The target is the bacterial large ribosomal subunit protein uL10: MAKTRKQKEQEVKSLTDNLSNSKSVVFTSFKGLSVANAQELRKNLREEKVNYQASKKTFIKEALKQSKFAEIDMAEWEGNVAVAFGTEDEVAPAKILNNFSKDHEELQIHGGFLEQEQINVDKVKELALLPSRIELIAKTVGTIKAPISSFVNVLGGNIRNLVNVLNAVKDTKN

The starting design is a 77-residue minibinder: SLKAILLFIANRLGIRIILMDSRGKLSRREKERLERKVREMYRVAEDGDESEREVIRRFAELMAEIVAELEEAERRQ

Modelled complex:
Amino acid sequence: MAKTRKQKEQEVKSLTDNLSNSKSVVFTSFKGLSVANAQELRKNLREEKVNYQASKKTFIKEALKQSKFAEIDMAEWEGNVAVAFGTEDEVAPAKILNNFSKDHEELQIHGGFLEQEQINVDKVKELALLPSRIELIAKTVGTIKAPISSFVNVLGGNIRNLVNVLNAVKDTKN
Amino acid sequence: SLKAILLFIANRLGIRIILMDSRGKLSRREKERLERKVREMYRVAEDGDESEREVIRRFAELMAEIVAELEEAERRQ
């Protein structure tokens, strides 16, 4: 009994820590997903540094409450539930899960959060259509230097500074 | 590289539009207009036929328009 309570507390804490460190969160449910397919999904998510955690609805609800996120109605979700956390790329969780769900109807996407704002399934699918960070790097044929990536990340919450970044790039090219 | 920077900027704006729409700050017409502008930003960034100066100029015009519309939408609350 006490060990089970401690295991519950550890799982809720893991969910809470992931929520606080995430730029995006996507909820899924799955029923009848084969072990091989589940391992493939986890591999794809790990390659883009998306944390993916299966958990009970009650643990997820408690973690959301403790993290002051909006409550989510999970009553109609069938099967096992999991949460994907995008810590580095807001797009990666949505894109990987959406692409996987197209070929595996056993997995359903149930919305999530973007910068703590609740988003519905339609918005998750819209987010999935944007290029991921890895796709953007591939299109440039080269690796983005760390200083540039840090600069873009700092400007993520202040869109006015994007104009300043572009002007700085323009001046460098002159 | 210039292309990499422009693509990341367009990506940030696309994410911001989704967030603003989720918050109820954008009408359907406003969202569609902003999405078209972001799509054009990607096209301009990937176009290999124009000079870098002209690419930067066109991209900056699109970005200024998007930022102005998003800031105006934020002020309505």
């Amino acid at each position: 009994m006490a060990k089970t309570r401690k295991q519950k507390e550890q799982e809720v804490k893991s969910l809470t820590d992931n929520l606080s460190n995430s730029k995006s969160v996507v909820f899924t449910s799955f029923k009848g997903l084969s072990v091989a397919n589940a391992q493939e999904l986890r591999k794809n998510l790990r390659e883009e540094k998306v944390n993916y955690q299966a958990s009970k609805k009650t643990f997820i609800k408690e973690a959301l409450k403790q993290s002051k996120f909006a409550e989510i109605d999970m009553a109609e979700w069938e099967g096992n539930v999991a949460v994907a956390f995008g810590t580095e790329d807001e797009v990666a969780p949505a894109k990987i899960l959406n692409n996987f769900s197209k070929d595996h109807e056993e997995l359903q996407i149930h919305g999530g959060f973007l910068e703590q704002e609740q988003i519905n399934v339609d918005k998750v699918k819209e987010l999935a259509l944007l290029p991921s960070r890895i796709e953007l790097i591939a299109k440039t044929v080269g690796t983005i230097k760390a200083p540039i990536s840090s600069f873009v990340n700092v400007l993520g919450g202040n869109i006015r500074n994007l104009v300043n970044v572009l002007n700085a790039v323009k001046d460098t090219k002159n | 590289s210039l292309k990499a920077i422009l693509l990341f900027i367009a990506n940030r704006l696309g994410i911001r539009i989704i967030l603003m729409d989720s918050r109820g700050k954008l009408s359907r017409r406003e969202k569609e207009r902003l999405e078209r502008k972001v799509r054009e930003m990607y096209r301009v960034a990937e176009d290999g036929d124009e000079s870098e100066r002209e690419v930067i100029r066109r991209f900056a015009e699109l970005m200024a328009e998007i930022v102005a519309e998003l800031e105006e939408a934020e002020r309505r609350q």

The site combines nonpolar target side chains, such as L114, L136, I148, I159 and L162, with charged ones, such as E90, K123 and R160. Binder helix 1 runs across it, helix 3 meets the target's last helix, and helix 2 contributes less. Nothing here is measured: all structures and binding effects are model predictions.

We begin with L19R. Binder L19, in helix 1, rests against target L114 and E117. Applied to the starting design, the edit is predicted to strongly disfavor binding. No reliable pose emerges, but a charge may sit poorly against target L114.

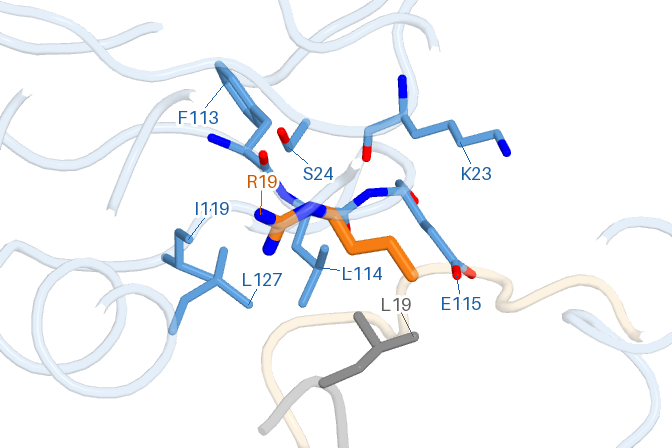
L19R overlaid on the earlier pose, with the old side chain gray, the new one orange and target residues, including L114 and E115, blue. Throughout, dashed lines are the polar contacts of just the one model drawn; the text follows the consensus of the predictions, so the two can differ.

The next design pairs L19R with R53E, where the helix 3 arginine only grazes target N174. Per the model, binding moves downward relative to the start. The drop is smaller than with L19R alone, so R53E may compensate somewhat, but the pose is too uncertain to say how.

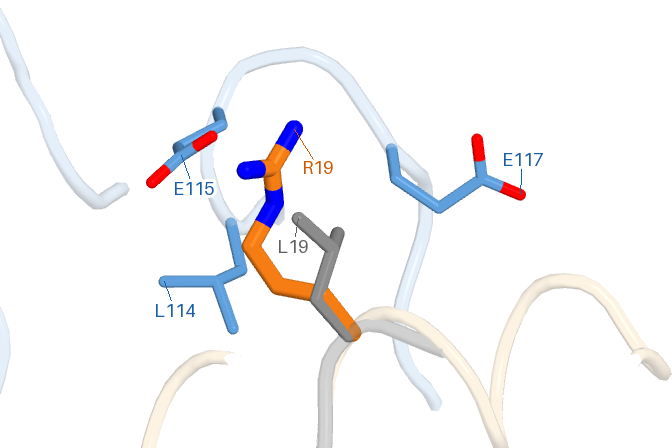
L19R on the earlier pose, beside target L114, E115 and E117.

Now take I18R with L70M. Binder I18 lies among target L114, K123, E126, L127 and L130, while binder L70 meets target I159. Think of the pair as a large predicted downgrade. The binder cannot be placed confidently; arginine plausibly suits those leucines badly, though neither edit is isolated.

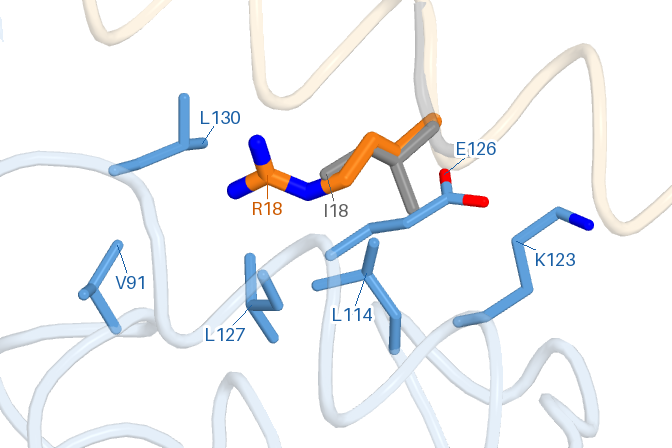
I18R on the earlier pose, among target K123, E126, L127 and L130.

L2F and L19F enlarge two leucines, the first brushing target V169 and K173, the second touching target L114 and E117. Swap them in and the design ends up a far weaker binder in the model. There is no dependable pose, so crowding at binder position 19 is only a guess.

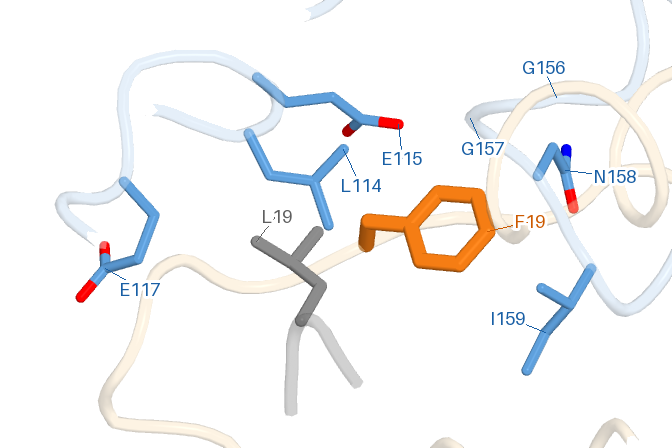
L19F on the earlier pose, near target L114, E115 and E117.

A4L lengthens a helix 1 alanine that touches target T140 and I144. What it produces is tighter predicted binding, and this design becomes the running best. Leucine keeps those partners and reaches target I148, probably filling spare nonpolar space. Farther along, binder S22 gains a hydrogen bond to the backbone of target Q118.

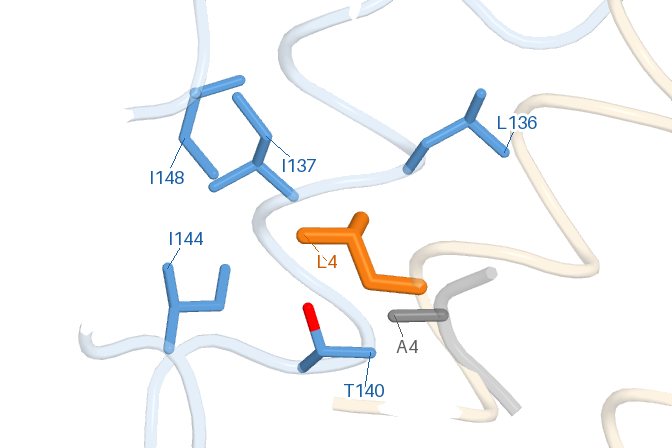
A4L beside target T140, I144 and I148.

L4F then replaces that leucine, set against target T140, I144 and I148, with a ring. It appears detrimental to modelled binding, so leucine stays. Phenylalanine reaches target L136, I137, F151 and V152, but binder F8 loses target R133, L136 and I148. The two rings likely compete for space.

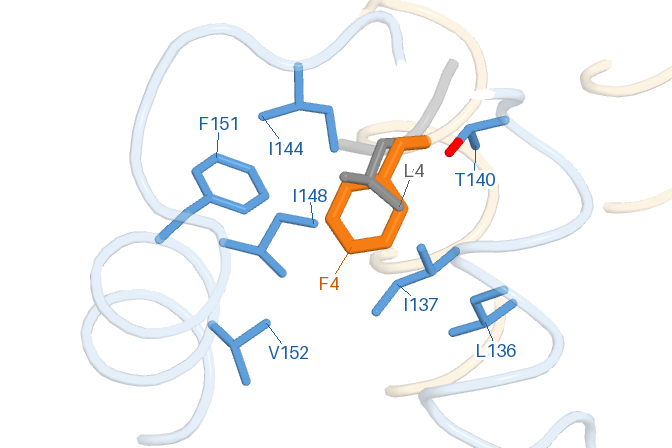
L4F among target L136, I137, I148 and F151.

Consider E46L with M63L. In helix 2, E46 forms a salt bridge with target K139; in helix 3, M63 sits on target L162, V163 and L166. Applied to the running best, the pair favors predicted binding, and both edits carry forward. The leucines keep the same neighbors without the salt bridge, and binder I9 regains target L162. Better nonpolar fit is possible, but neither edit can claim the credit.

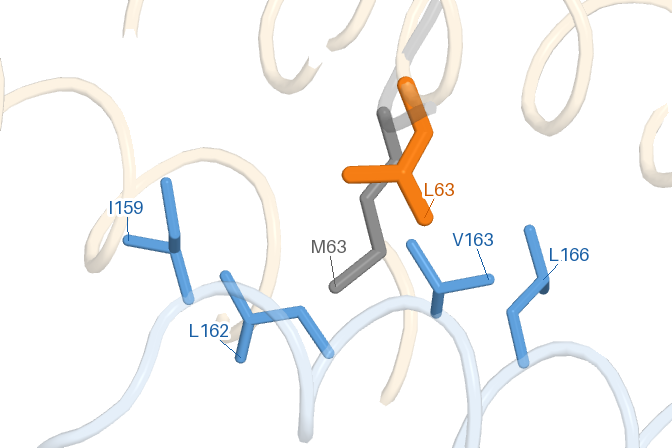
M63L against target L162, V163 and L166.

Next come L7F and R12H. Binder L7 touches target L136, while binder R12 pairs with target E90 and E115 and leans on target L155 and L162. Per the model, binding declines. The phenylalanine adds target K139 and T140, and the histidine hydrogen-bonds to the backbone of target L155. These gains may not repay the lost salt bridges, or binder N11's lost bond to target P131.

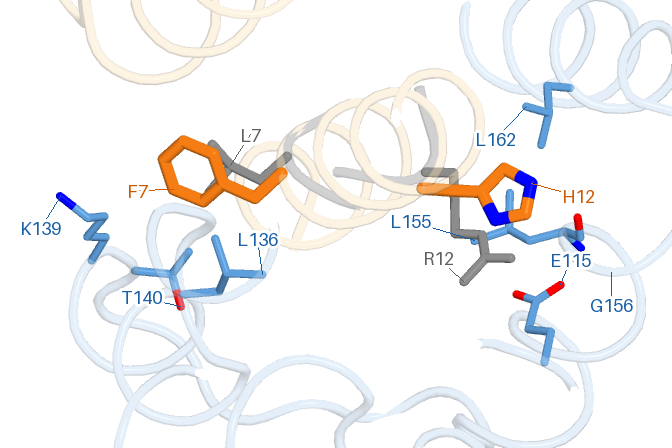
L7F and R12H with target E115, L136, K139 and L155.

N11R changes an asparagine that touches target L136 and hydrogen-bonds to the backbone of target P131. Think of it as an upgrade to computed binding; it joins the running best. Arginine preserves both interactions, meets target V91 and forms salt bridges with target D89 and E90. Its length and charge seem to suit this acidic loop, even though binder R12 gives up target E90.

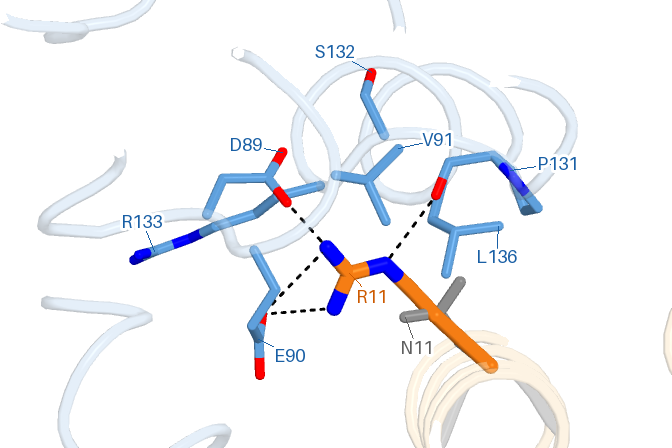
N11R near target D89, E90, P131 and L136.

R16L and I56V alter residues lying against target I159 and K170, respectively. Swap them in and the design is expected to bind about like the running best, which stays unchanged. Each new side chain keeps its partner, although opposing effects could be cancelling.

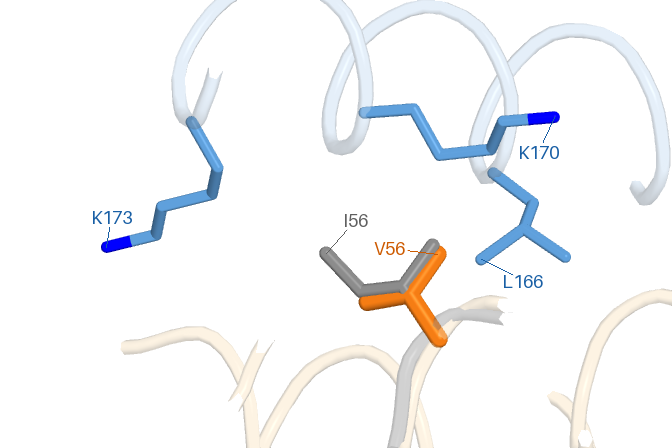
I56V near target L166, K170 and K173.

We return to L19R, with the leucine now touching target L114, E115 and E117. What it produces here is much weaker predicted binding. Arginine forms salt bridges with both glutamates and still touches target L114, so the contacts alone do not explain the loss. Stripping water from its charge may cost more than the bridges return.

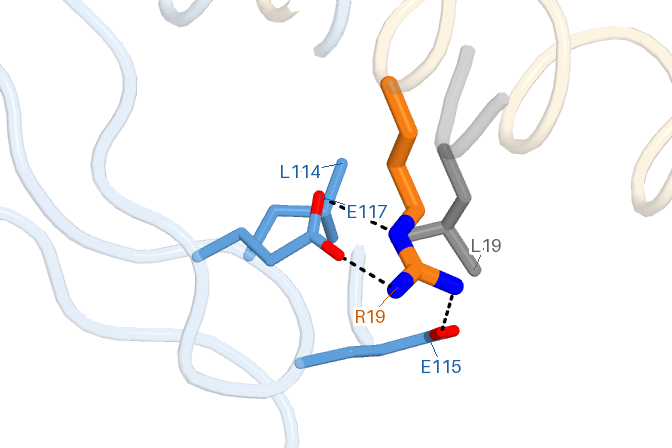
L19R with target L114, E115 and E117.

R11E reverses the charge facing target D89 and E90, while E71D shortens the helix 3 partner of target R160. Together they appear highly detrimental to modelled binding. Aspartate keeps its salt bridge, whereas binder E11 loses the arginine's bridges and sits near target D89. Repulsion there is the likelier cause.

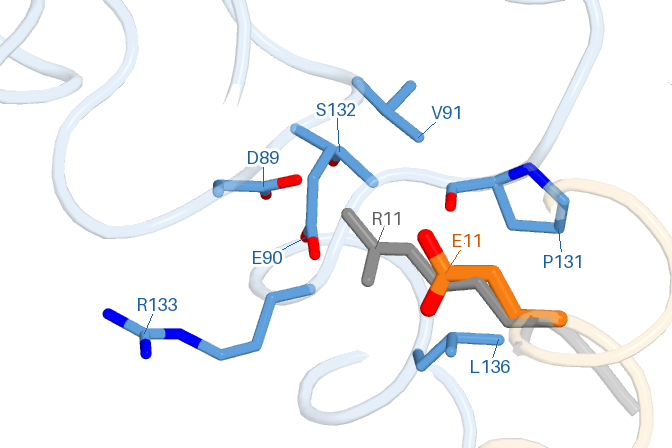
R11E near target D89, E90 and L136.

Now combine Y42N and E71R. Binder Y42 rests on target P131, and binder E71 pairs with target R160. Applied to the running best, these edits disfavor computed binding. Asparagine makes no lasting contact, and arginine puts a like charge beside target R160; either could account for the decline.

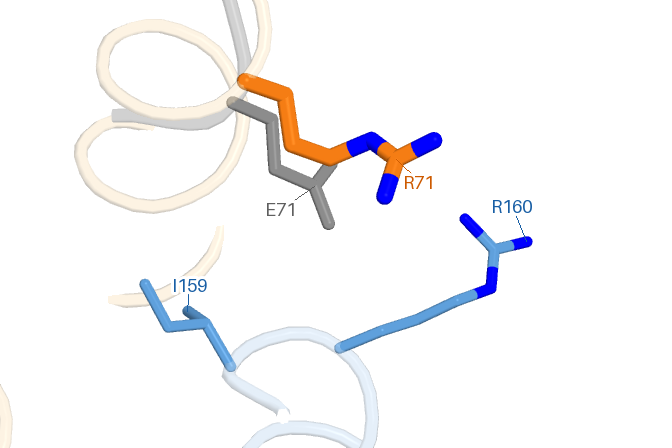
E71R beside target I159 and R160.

L19H changes the leucine on target L114, E115 and E117, and A60W enlarges a helix 3 alanine that scarcely reaches target L166. Per the model, binding moves sharply downward. Without a trustworthy pose, histidine's polarity and tryptophan's bulk both remain possible causes.

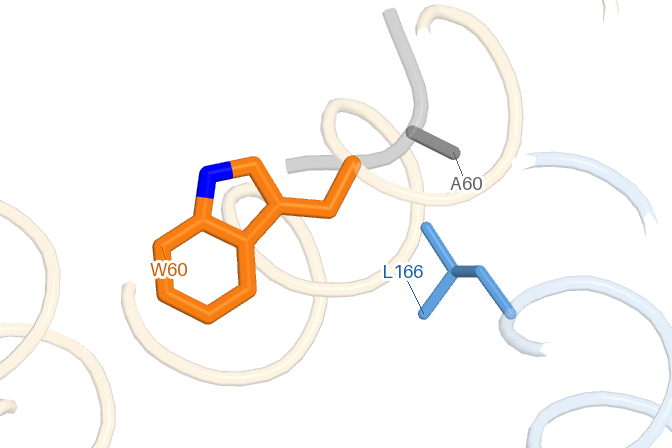
A60W overlaid on the earlier pose, near target L166.

R16L returns, this time with R39A. Binder R16 touches target I159, while R39, in helix 2, has no stable target partner. Think of the pair as a predicted upgrade, and carry both forward. Leucine stays on target I159, which binder E71 now also touches. A nonpolar partner may suit that isoleucine, but R16L brought no gain alongside I56V, so the cause is unresolved.

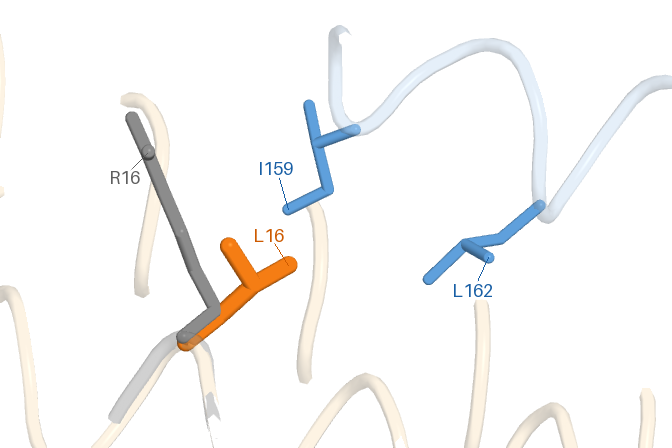
R16L near target I159 and L162.

Take L46Y with I56V. Binder L46 lies on target K139, and binder I56 on target K170 and K173. Swap these in and the design ends up a weaker binder by prediction. Tyrosine keeps its lysine partner, but the shorter valine loses target K173, which may contribute.

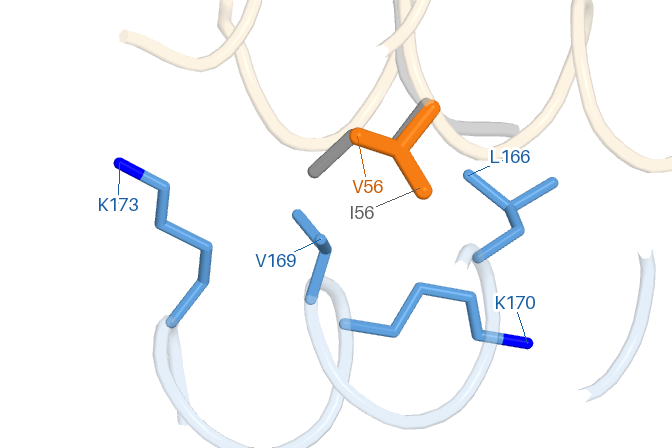
I56V with target V169, K170 and K173.

I5A trims a side chain touching target F151 and V169, while G14A adds a methyl where glycine just brushes target L130. What they produce is far weaker computed binding. Binder A5 loses target V169, and binder A14 meets target L130 as binder I18 loses it. Both a cavity and crowding are plausible.

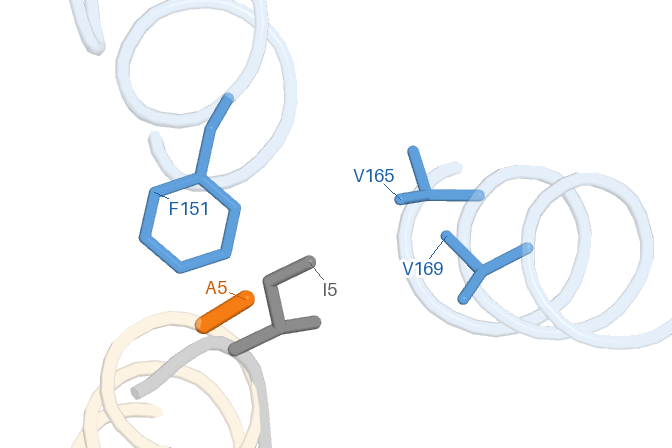
I5A near target F151, V165 and V169.

R11Q neutralizes the arginine paired with target D89 and E90. It appears detrimental to predicted binding. Glutamine hydrogen-bonds to target D89, R133 and the P131 backbone, but cannot form salt bridges, suggesting that positive charge matters here.

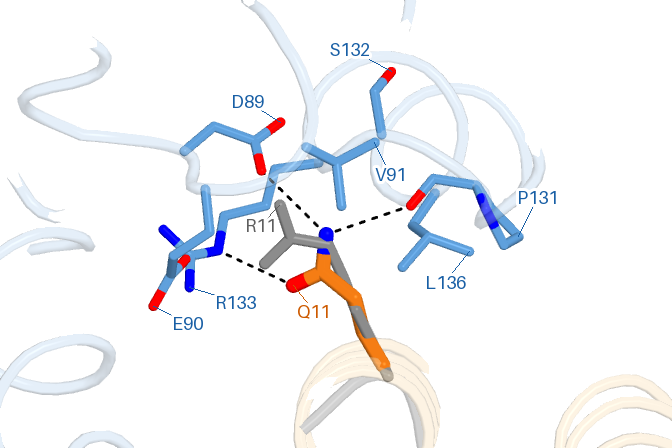
R11Q beside target D89, E90, P131 and R133.

The best design overall carries A4L, N11R, R16L, R39A, E46L and M63L. It is predicted to bind far better than the start, with a confidently modelled interface.

Its sequence is: SLKLILLFIARRLGILIILMDSRGKLSRREKERLERKVAEMYRVALDGDESEREVIRRFAELLAEIVAELEEAERRQ

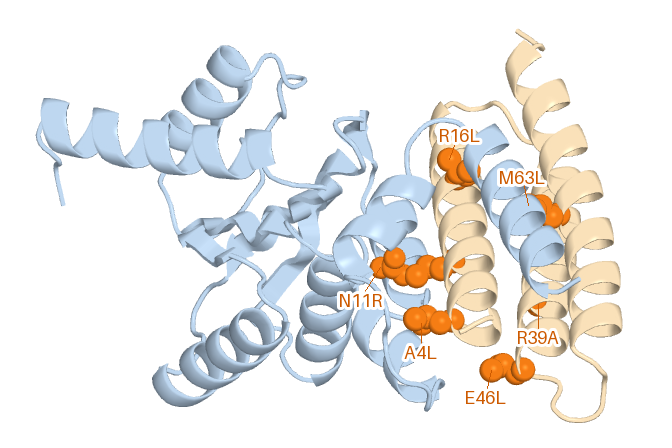
The final complex, with the target pale blue, the binder pale orange and the changed side chains as orange spheres.

The predictions favor a binder whose helix 1 carries most of the interface. Single edits support leucine at binder position 4, leaving room for its neighbor F8; arginine at 11, facing target D89 and E90; and leucine at 19, against target L114. Paired edits suggest, less firmly, keeping binder I5, R12, G14, I18 and Y42, with leucines at 16, 46 and 63 and glutamate at 71 opposite target R160.

The predictions argue against phenylalanine at binder position 4, a neutral or acidic residue at 11, and replacing leucine at 19, even when the replacement offers new salt bridges.